# Substitutions in an antibody Fv against a bacterial nucleotidyl transferase domain protein

The target is a bacterial polymerase nucleotidyl transferase domain-containing protein: MALSKDEVIRIANAFLETIRDKQNVRQAYLFGSFAKGTAKPYGDVDLAIVLASSDSSEESPFDESFRIFHEAQEYNSLLEVVCFRQEEFDQDGGAIVKKIKQEGIRLI

The starting Fv, numbered sequentially along each chain: VH: EVKLVESEGGLVQPGSSMKFSCTASGFTFSKRSMAWVRQVPGKGLEWVANIYKDGNIKDYLDSLKSRFIISRDNAKNILYLQMSSLKSEDTATYYCARNDDNYPFGYWGQGTTLTVSS VL: DIVMTQSQKFMSTSVGDRVSVTCKASQNINNKLAWYQQKPGQSPKALIYSASTRISGVPDRFTGSGSGTDFTLTINNVQSEDLAYFCQQYFTTPLTFGGGTKLEIK

Predicted structure:
Amino acid sequence: MALSKDEVIRIANAFLETIRDKQNVRQAYLFGSFAKGTAKPYGDVDLAIVLASSDSSEESPFDESFRIFHEAQEYNSLLEVVCFRQEEFDQDGGAIVKKIKQEGIRLI
Amino acid sequence: EVKLVESEGGLVQPGSSMKFSCTASGFTFSKRSMAWVRQVPGKGLEWVANIYKDGNIKDYLDSLKSRFIISRDNAKNILYLQMSSLKSEDTATYYCARNDDNYPFGYWGQGTTLTVSS
Amino acid sequence: DIVMTQSQKFMSTSVGDRVSVTCKASQNINNKLAWYQQKPGQSPKALIYSASTRISGVPDRFTGSGSGTDFTLTINNVQSEDLAYFCQQYFTTPLTFGGGTKLEIK
């Protein structure tokens, strides 16, 4: 059966709660087909996570993204996470950043 | 100088197991995530697995997850790849790689060749 | 999975030429693209990350450009040792490489 938008939001929020206090998460968006209401059954849940600058972290930017990808997949295999640093999300990034800002559902 | 040295390769039969090691020097091993990447003859480069700096988080190419295990010994500065139920399509040159701050596979070993043939 | 396509497997060139190696991603990967060089009998070597950022020690004759889905590695003043180039995305897992472009020096 296809997941509803409300179920997807609940899954994403529940995952974000598992990482929020342990991570540099500044913003999070649900985007892609579920955010637009065009999702097909068993489609991936696209989640964008905006991370703070890593200059105060013991974890490199690549390692932080790697860990979050892993934790999302372990939490629910439908979650497909992409990570951005705050500065790259704030700049006029590629079409995907613009699309997330325009069409995404903000969760944090 | 960053240096990554893979253990000796080999020729094995299908269904066999094999373990590669990679000895790292020239950087603080315990602060860097590591990877294995393989180069299949005629087909190019394929990511095999990543392992987080403390060894608690591991990701694999989905098709290999049931048969391959990445691990590390941070006290000895050694990265491992345990491979089981080997198939002819696992024939490749295997590279130990260090992930860098902003991108993967910043440094590569010289590679070690596994041949799986009956 | 994100498929990385290098449509030209081989490119003929001469020492001193300027060549452009292209790479296309099957979906938008922002700027999360790296370029690697591989010489015969050697392991790959990282050249560029974030689509256009040269790694320290890489000569400035290597220039990366593009974002989204279309990326280019421009090589000025081709050397006799410039052989194979691979693009690779790290936007999400699984991490995937292009099939590679080999320069044939004539």

Every structure and effect here comes from computer prediction, with nothing measured in a lab.

## Step 1: heavy I57→Y / light F91→L

Problem: Heavy I57 rests on target F66, R67 and H70, and light F91 on target V82 and I96. What do tyrosine and leucine do here?

Solution: The pair gives a predicted loss, so the starting design remains the incumbent. Heavy Y57 trades target F66 for E74, while light L91 loses target I96. Reduced hydrophobic contact may be the cost.

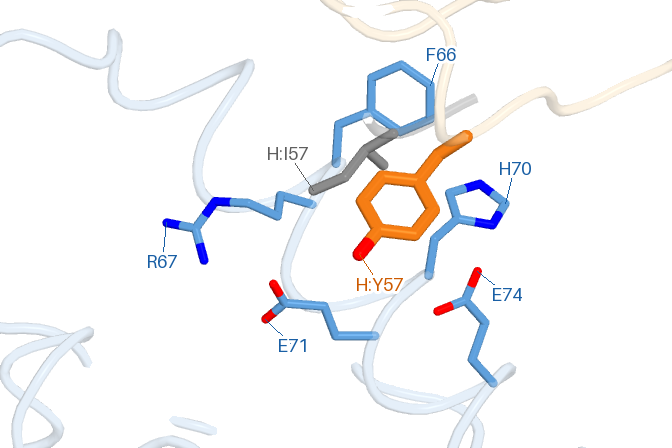
Heavy I57→Y, old side chain gray and new orange, with target F66, R67, H70 and E74 in blue. Here and below, any dashes link polar atoms that lie close in one sampled model; a bond that most other predictions lack is treated as absent in the text.

## Step 2: heavy Y52→D / heavy I57→P

Problem: Heavy Y52 hydrogen-bonds to target E59 and lies against D63, F66 and R67; heavy I57 covers target F66, R67 and H70. How do aspartate and proline fare?

Solution: The modelled interaction gets much weaker, and no reliable binding arrangement emerges. Aspartate probably repels target E59 and D63, and proline may distort the loop.

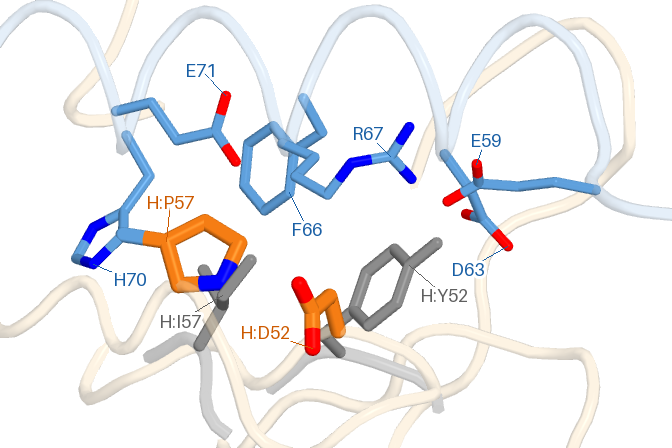
Heavy Y52→D / heavy I57→P with target E59, D63, F66, R67 and H70.

## Step 3: heavy N50→L / heavy N99→I

Problem: Heavy N50 touches target F66, and heavy N99 target F62. What happens when both turn hydrophobic?

Solution: The change is predicted to be harmful. Both contacts persist and heavy L50 adds target F62, but heavy S33 leaves target F66 and heavy D59 loses its hydrogen bond to target H70. The branched side chains may displace their neighbours.

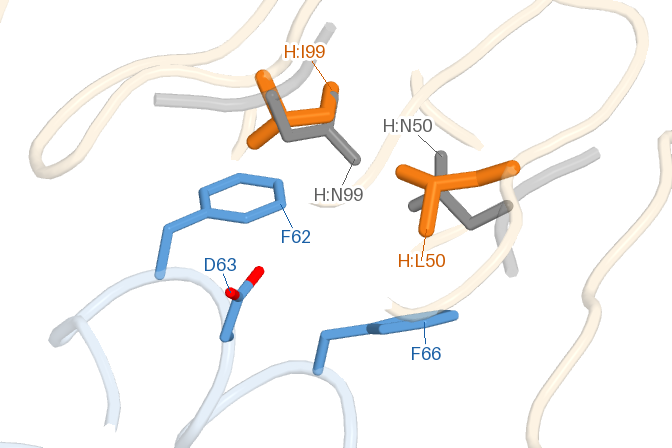
Heavy N50→L / heavy N99→I with target F62, D63 and F66.

## Step 4: heavy I57→Y / heavy D100→G

Problem: Heavy I57 contacts target F66, R67 and H70, while heavy D100 only grazes target S60 and F62. What does tyrosine do when paired with glycine?

Solution: The result is a predicted gain, and this design becomes the incumbent. Heavy Y57 leaves target F66, keeps R67 and H70, and hydrogen-bonds to E74. New hydrogen bonds also join the heavy S33 backbone to target D63, heavy Y52 to target R67, and light K32 to the target C83 backbone.

Glycine may relax the loop or remove an unfavorable charge near an acidic surface. Step 1 shows that this tyrosine does not guarantee a gain, and neither step isolates it.

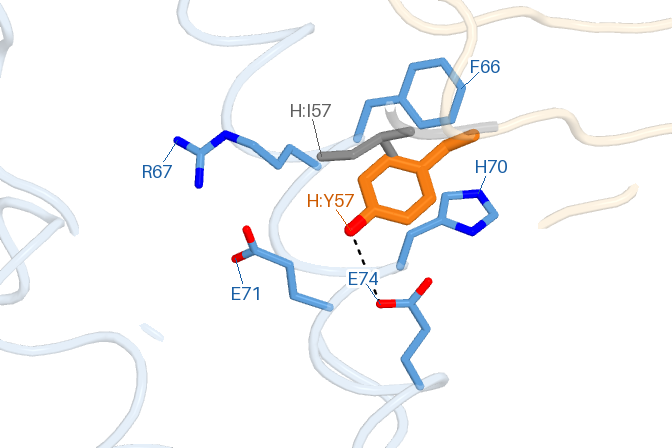
Heavy I57→Y with target F66, R67, H70, E71 and E74.

## Step 5: heavy Y57→E / heavy Y103→F

Problem: Heavy Y57 spans target R67, H70 and E74, and heavy Y103 brushes target F62. What follows from glutamate and phenylalanine?

Solution: The predicted effect is negative. Heavy E57 holds only target R67 and sits near E71, so lost packing and charge repulsion are likely causes.

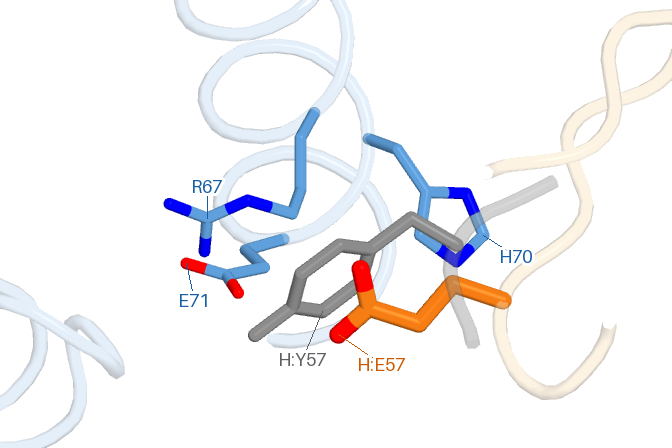
Heavy Y57→E with target R67, H70 and E71, the old binder overlaid on the new pose.

## Step 6: heavy N50→F / heavy Y103→H

Problem: Heavy N50 meets target F66, while heavy Y103 hardly reaches target F62. How do phenylalanine and histidine compare?

Solution: The modelled interaction gets weaker. Heavy F50 adds target H70, but heavy S33 loses target F66 and a hydrogen bond to D63. The ring may crowd this spot.

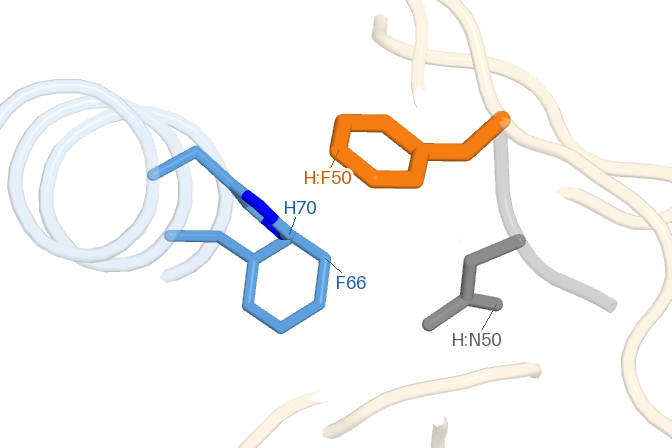
Heavy N50→F with target F66 and H70.

## Step 7: heavy K31→N / heavy K58→L

Problem: Heavy K31 forms a salt bridge with target E58, and heavy K58 skims target H70. What does replacing both lysines do?

Solution: It is predicted to be neutral, and the incumbent stays. The salt bridge goes, while heavy N99 gains a hydrogen bond to target S60. The bridge may be worth little, or the new bond may compensate.

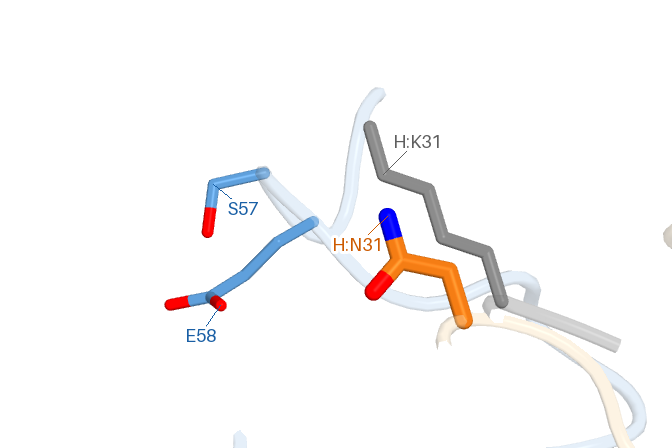
Heavy K31→N with target S57 and E58.

## Step 8: heavy R32→P / heavy Y52→H

Problem: Heavy R32 grazes target S60 and D63. Heavy Y52 hydrogen-bonds to target E59 and R67 and lies against D63 and F66. What comes of proline and histidine?

Solution: A large predicted loss follows. Heavy H52 keeps the bond to target E59 but loses the R67 bond and D63 contact. The smaller ring may fill the site poorly, or proline may strain its own loop.

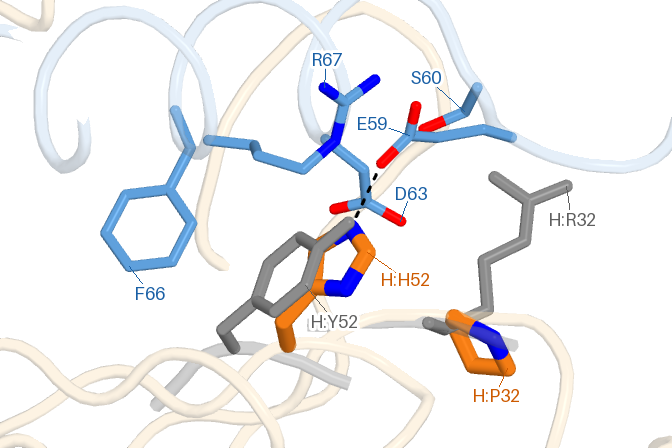
Heavy R32→P / heavy Y52→H with target E59, S60, D63, F66 and R67.

## Step 9: heavy G100→Y / light N30→S

Problem: Heavy G100 scarcely meets target S60 and F62, while light N30 sits against target F84 and I96. What if the first grows and the second shrinks?

Solution: The pair is predicted to be deleterious. Heavy Y100 adds no contact, light S30 loses target F84, and hydrogen bonds to target H70 and E74 disappear. Lost packing or reduced loop flexibility could be responsible.

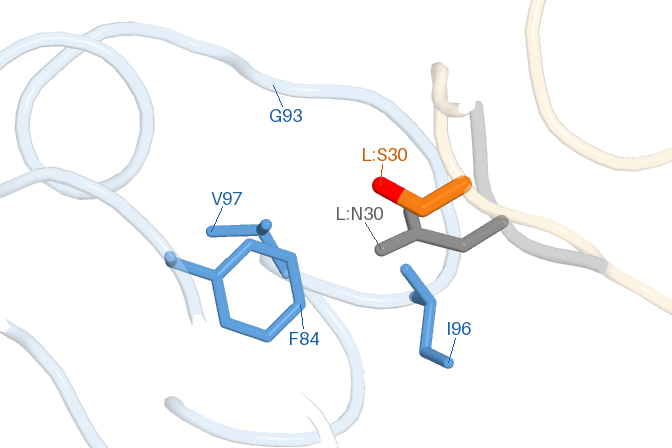
Light N30→S with target F84, G93, I96 and V97.

## Step 10: heavy N99→I / heavy Y103→K

Problem: Heavy N99 leans on target F62, which heavy Y103 only brushes. What do isoleucine and lysine bring?

Solution: The predicted effect is strongly negative, with no dependable pose from which to read contacts. Either substitution might disturb the loop around target F62.

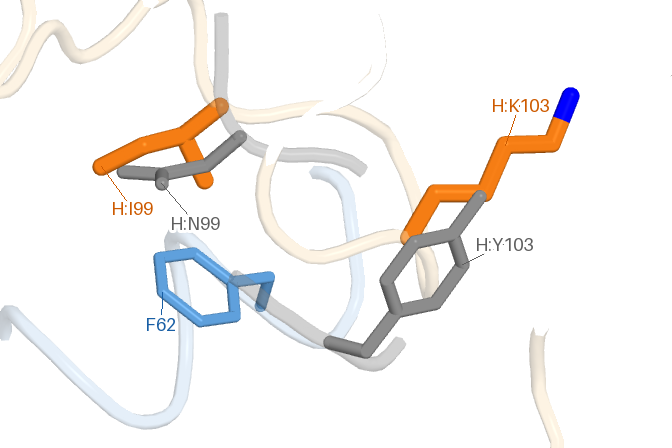
Heavy N99→I / heavy Y103→K with target F62.

## Step 11: heavy Y52→W / light N31→H

Problem: Heavy Y52 engages target E59, D63, F66 and R67, and light N31 skims target E88. How do tryptophan and histidine fare?

Solution: They are predicted to be very harmful, and the Fv cannot be placed with confidence. Tryptophan is the likelier cause, being bulkier and lacking tyrosine's hydroxyl, though it is not tested alone.

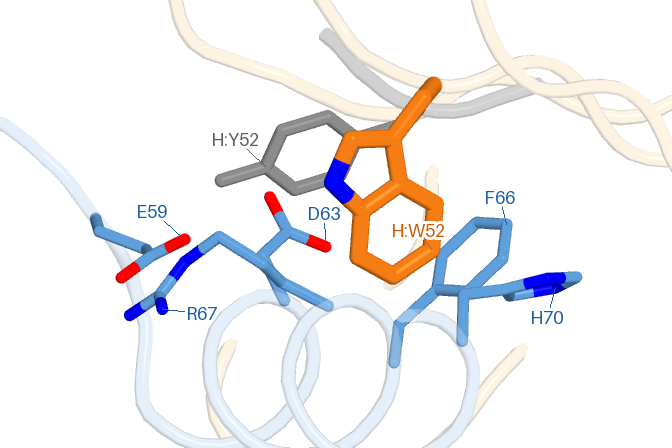
Heavy Y52→W overlaid on the earlier design's pose, with target E59, D63, F66, R67 and H70.

## Step 12: heavy K58→N / heavy N102→Q

Problem: Heavy K58 makes only glancing contact with target H70, as heavy N102 does with target P61 and F62. What do asparagine and glutamine change?

Solution: The pair is predicted to be harmless but is not adopted. Heavy Q102 settles on target P61, a contact apparently too modest to matter.

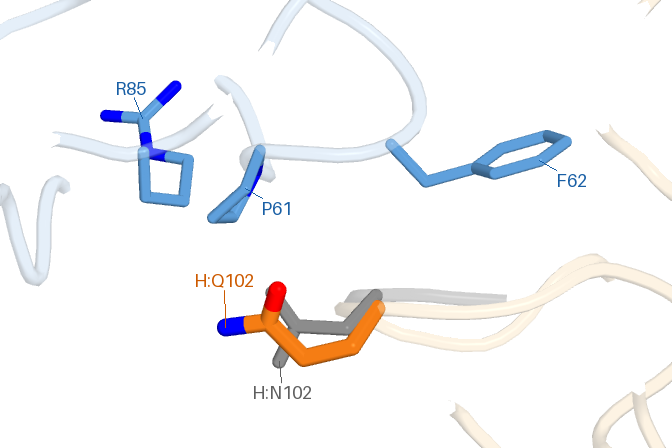
Heavy N102→Q with target P61, F62 and R85.

## Step 13: heavy K58→E / heavy G100→Q

Problem: Heavy K58 just reaches target H70, and heavy G100 just reaches target S60 and F62. What is the effect of glutamate and glutamine?

Solution: The modelled interaction gets far weaker. The heavy E58 backbone bonds to target H70, but two hydrogen bonds from step 4, to target R67 and C83, vanish. Direct contacts explain little; the loop may need glycine, or the acidic target may disfavor added negative charge.

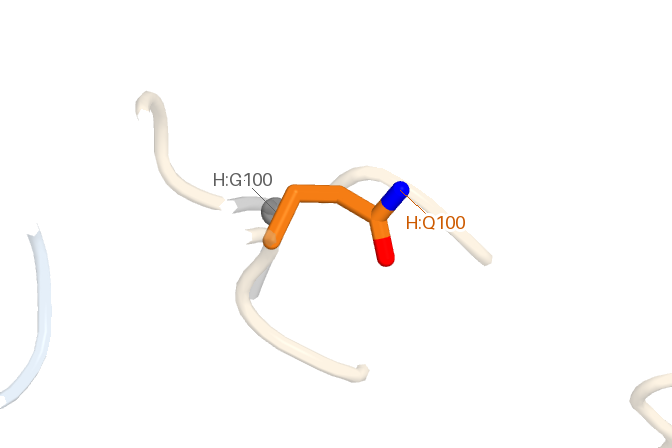
Heavy G100→Q, with no target residue near enough to draw.

## Step 14: heavy N99→L / heavy N102→T

Problem: Heavy N99 contacts target F62, and heavy N102 grazes target P61 and F62. What happens with leucine and threonine?

Solution: The predicted loss is large. Heavy L99 keeps target F62 and heavy T102 meets target P61, but the backbone hydrogen bond between heavy D101 and target F62 breaks. Together with steps 3 and 10, this suggests that hydrophobic bulk at heavy 99 upsets the fit.

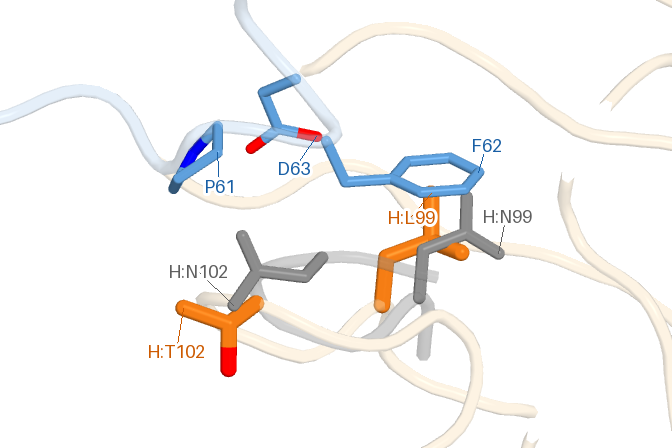
Heavy N99→L / heavy N102→T with target P61, F62 and D63.

## Step 15: heavy N50→Y / light N30→Y

Problem: Heavy N50 touches target F66, and light N30 target F84 and I96. How do two tyrosines perform?

Solution: They are predicted to be deleterious. Light Y30 exchanges target F84 for F31. Heavy Y50 keeps target F66 while heavy S33 loses it, as in steps 3 and 6, again suggesting crowding.

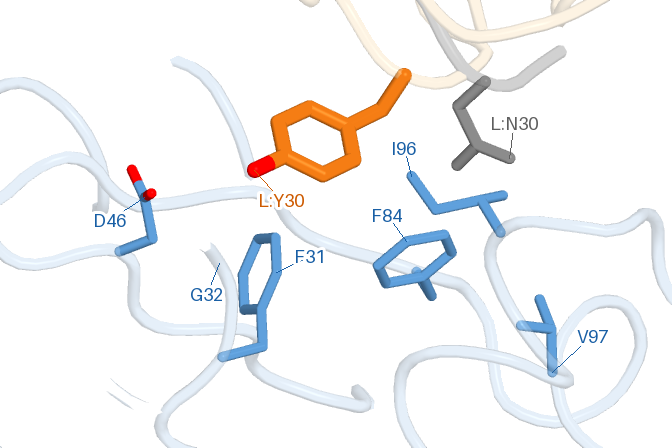
Light N30→Y with target F31, F84, I96 and V97.

## Step 16: heavy K53→L / heavy N102→Y

Problem: Heavy K53 hydrogen-bonds to the target E58 backbone, and heavy N102 brushes target P61 and F62. What do leucine and tyrosine do?

Solution: The modelled interaction gets stronger, making this the incumbent. Heavy L53 gives up the hydrogen bond and rests on target D63, while heavy Y102 lies against target P61 and R85. Aromatic rings pack well on proline and arginine, which may explain the gain, although leucine could contribute too.

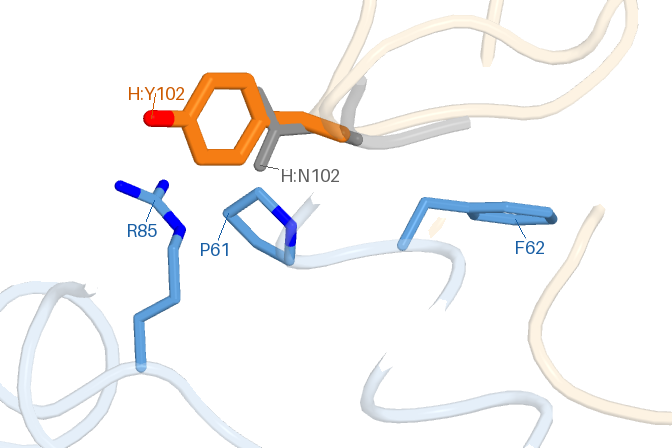
Heavy N102→Y with target P61, F62 and R85.

## Step 17: heavy N99→S / light T93→N

Problem: Heavy N99 sits against target F62, while light T93 has no lasting target contact in the incumbent. How do serine and asparagine compare?

Solution: The predicted effect is neutral, so the incumbent stays. Heavy S99 keeps target F62, though heavy D101 loses target S60. A small polar residue seems sufficient at heavy 99.

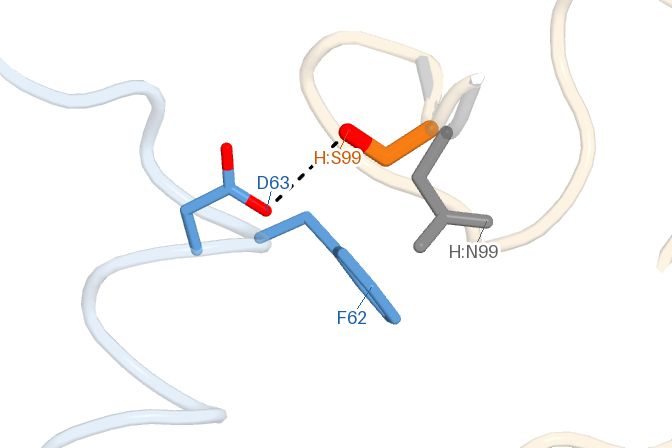
Heavy N99→S with target F62 and D63.

## The final design and what the target wants

The best design carries heavy K53→L / heavy I57→Y / heavy D100→G / heavy N102→Y, from steps 4 and 16. It is a predicted gain over the start, with an interface modelled at moderate confidence.

Its sequence: VH: EVKLVESEGGLVQPGSSMKFSCTASGFTFSKRSMAWVRQVPGKGLEWVANIYLDGNYKDYLDSLKSRFIISRDNAKNILYLQMSSLKSEDTATYYCARNGDYYPFGYWGQGTTLTVSS VL: DIVMTQSQKFMSTSVGDRVSVTCKASQNINNKLAWYQQKPGQSPKALIYSASTRISGVPDRFTGSGSGTDFTLTINNVQSEDLAYFCQQYFTTPLTFGGGTKLEIK

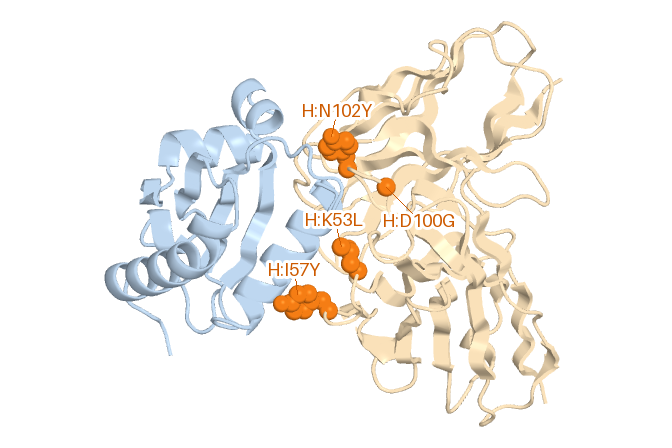
The final complex, target pale blue and binder pale orange, with side chains that differ from the start as orange spheres.

Because substitutions come in pairs, preferences at single positions are inferences. Along the target helix from D63 to E74, the predictions favor tyrosines at heavy 52 and 57, which combine packing with hydrogen bonds. Heavy S33 and D59 support them by bonding to target D63 and H70, respectively.

Around target P61 and F62, they favor a small polar residue at heavy 99, glycine at heavy 100, an intact backbone bond from heavy D101, and tyrosine at heavy 102, whose gain comes jointly with leucine at heavy 53. They also favor keeping light N30 and F91 against target I96, and light K32 paired with target E88. Heavy 31 and light 93 appear more tolerant, as does heavy 58 for uncharged replacements.

The predictions disfavor replacing heavy Y52 or Y103, placing glutamate at heavy 57 or 58, and putting bulky hydrophobic residues at heavy 50 or 99. Although those last two face target phenylalanines, compact polar side chains seem to preserve the surrounding contacts better.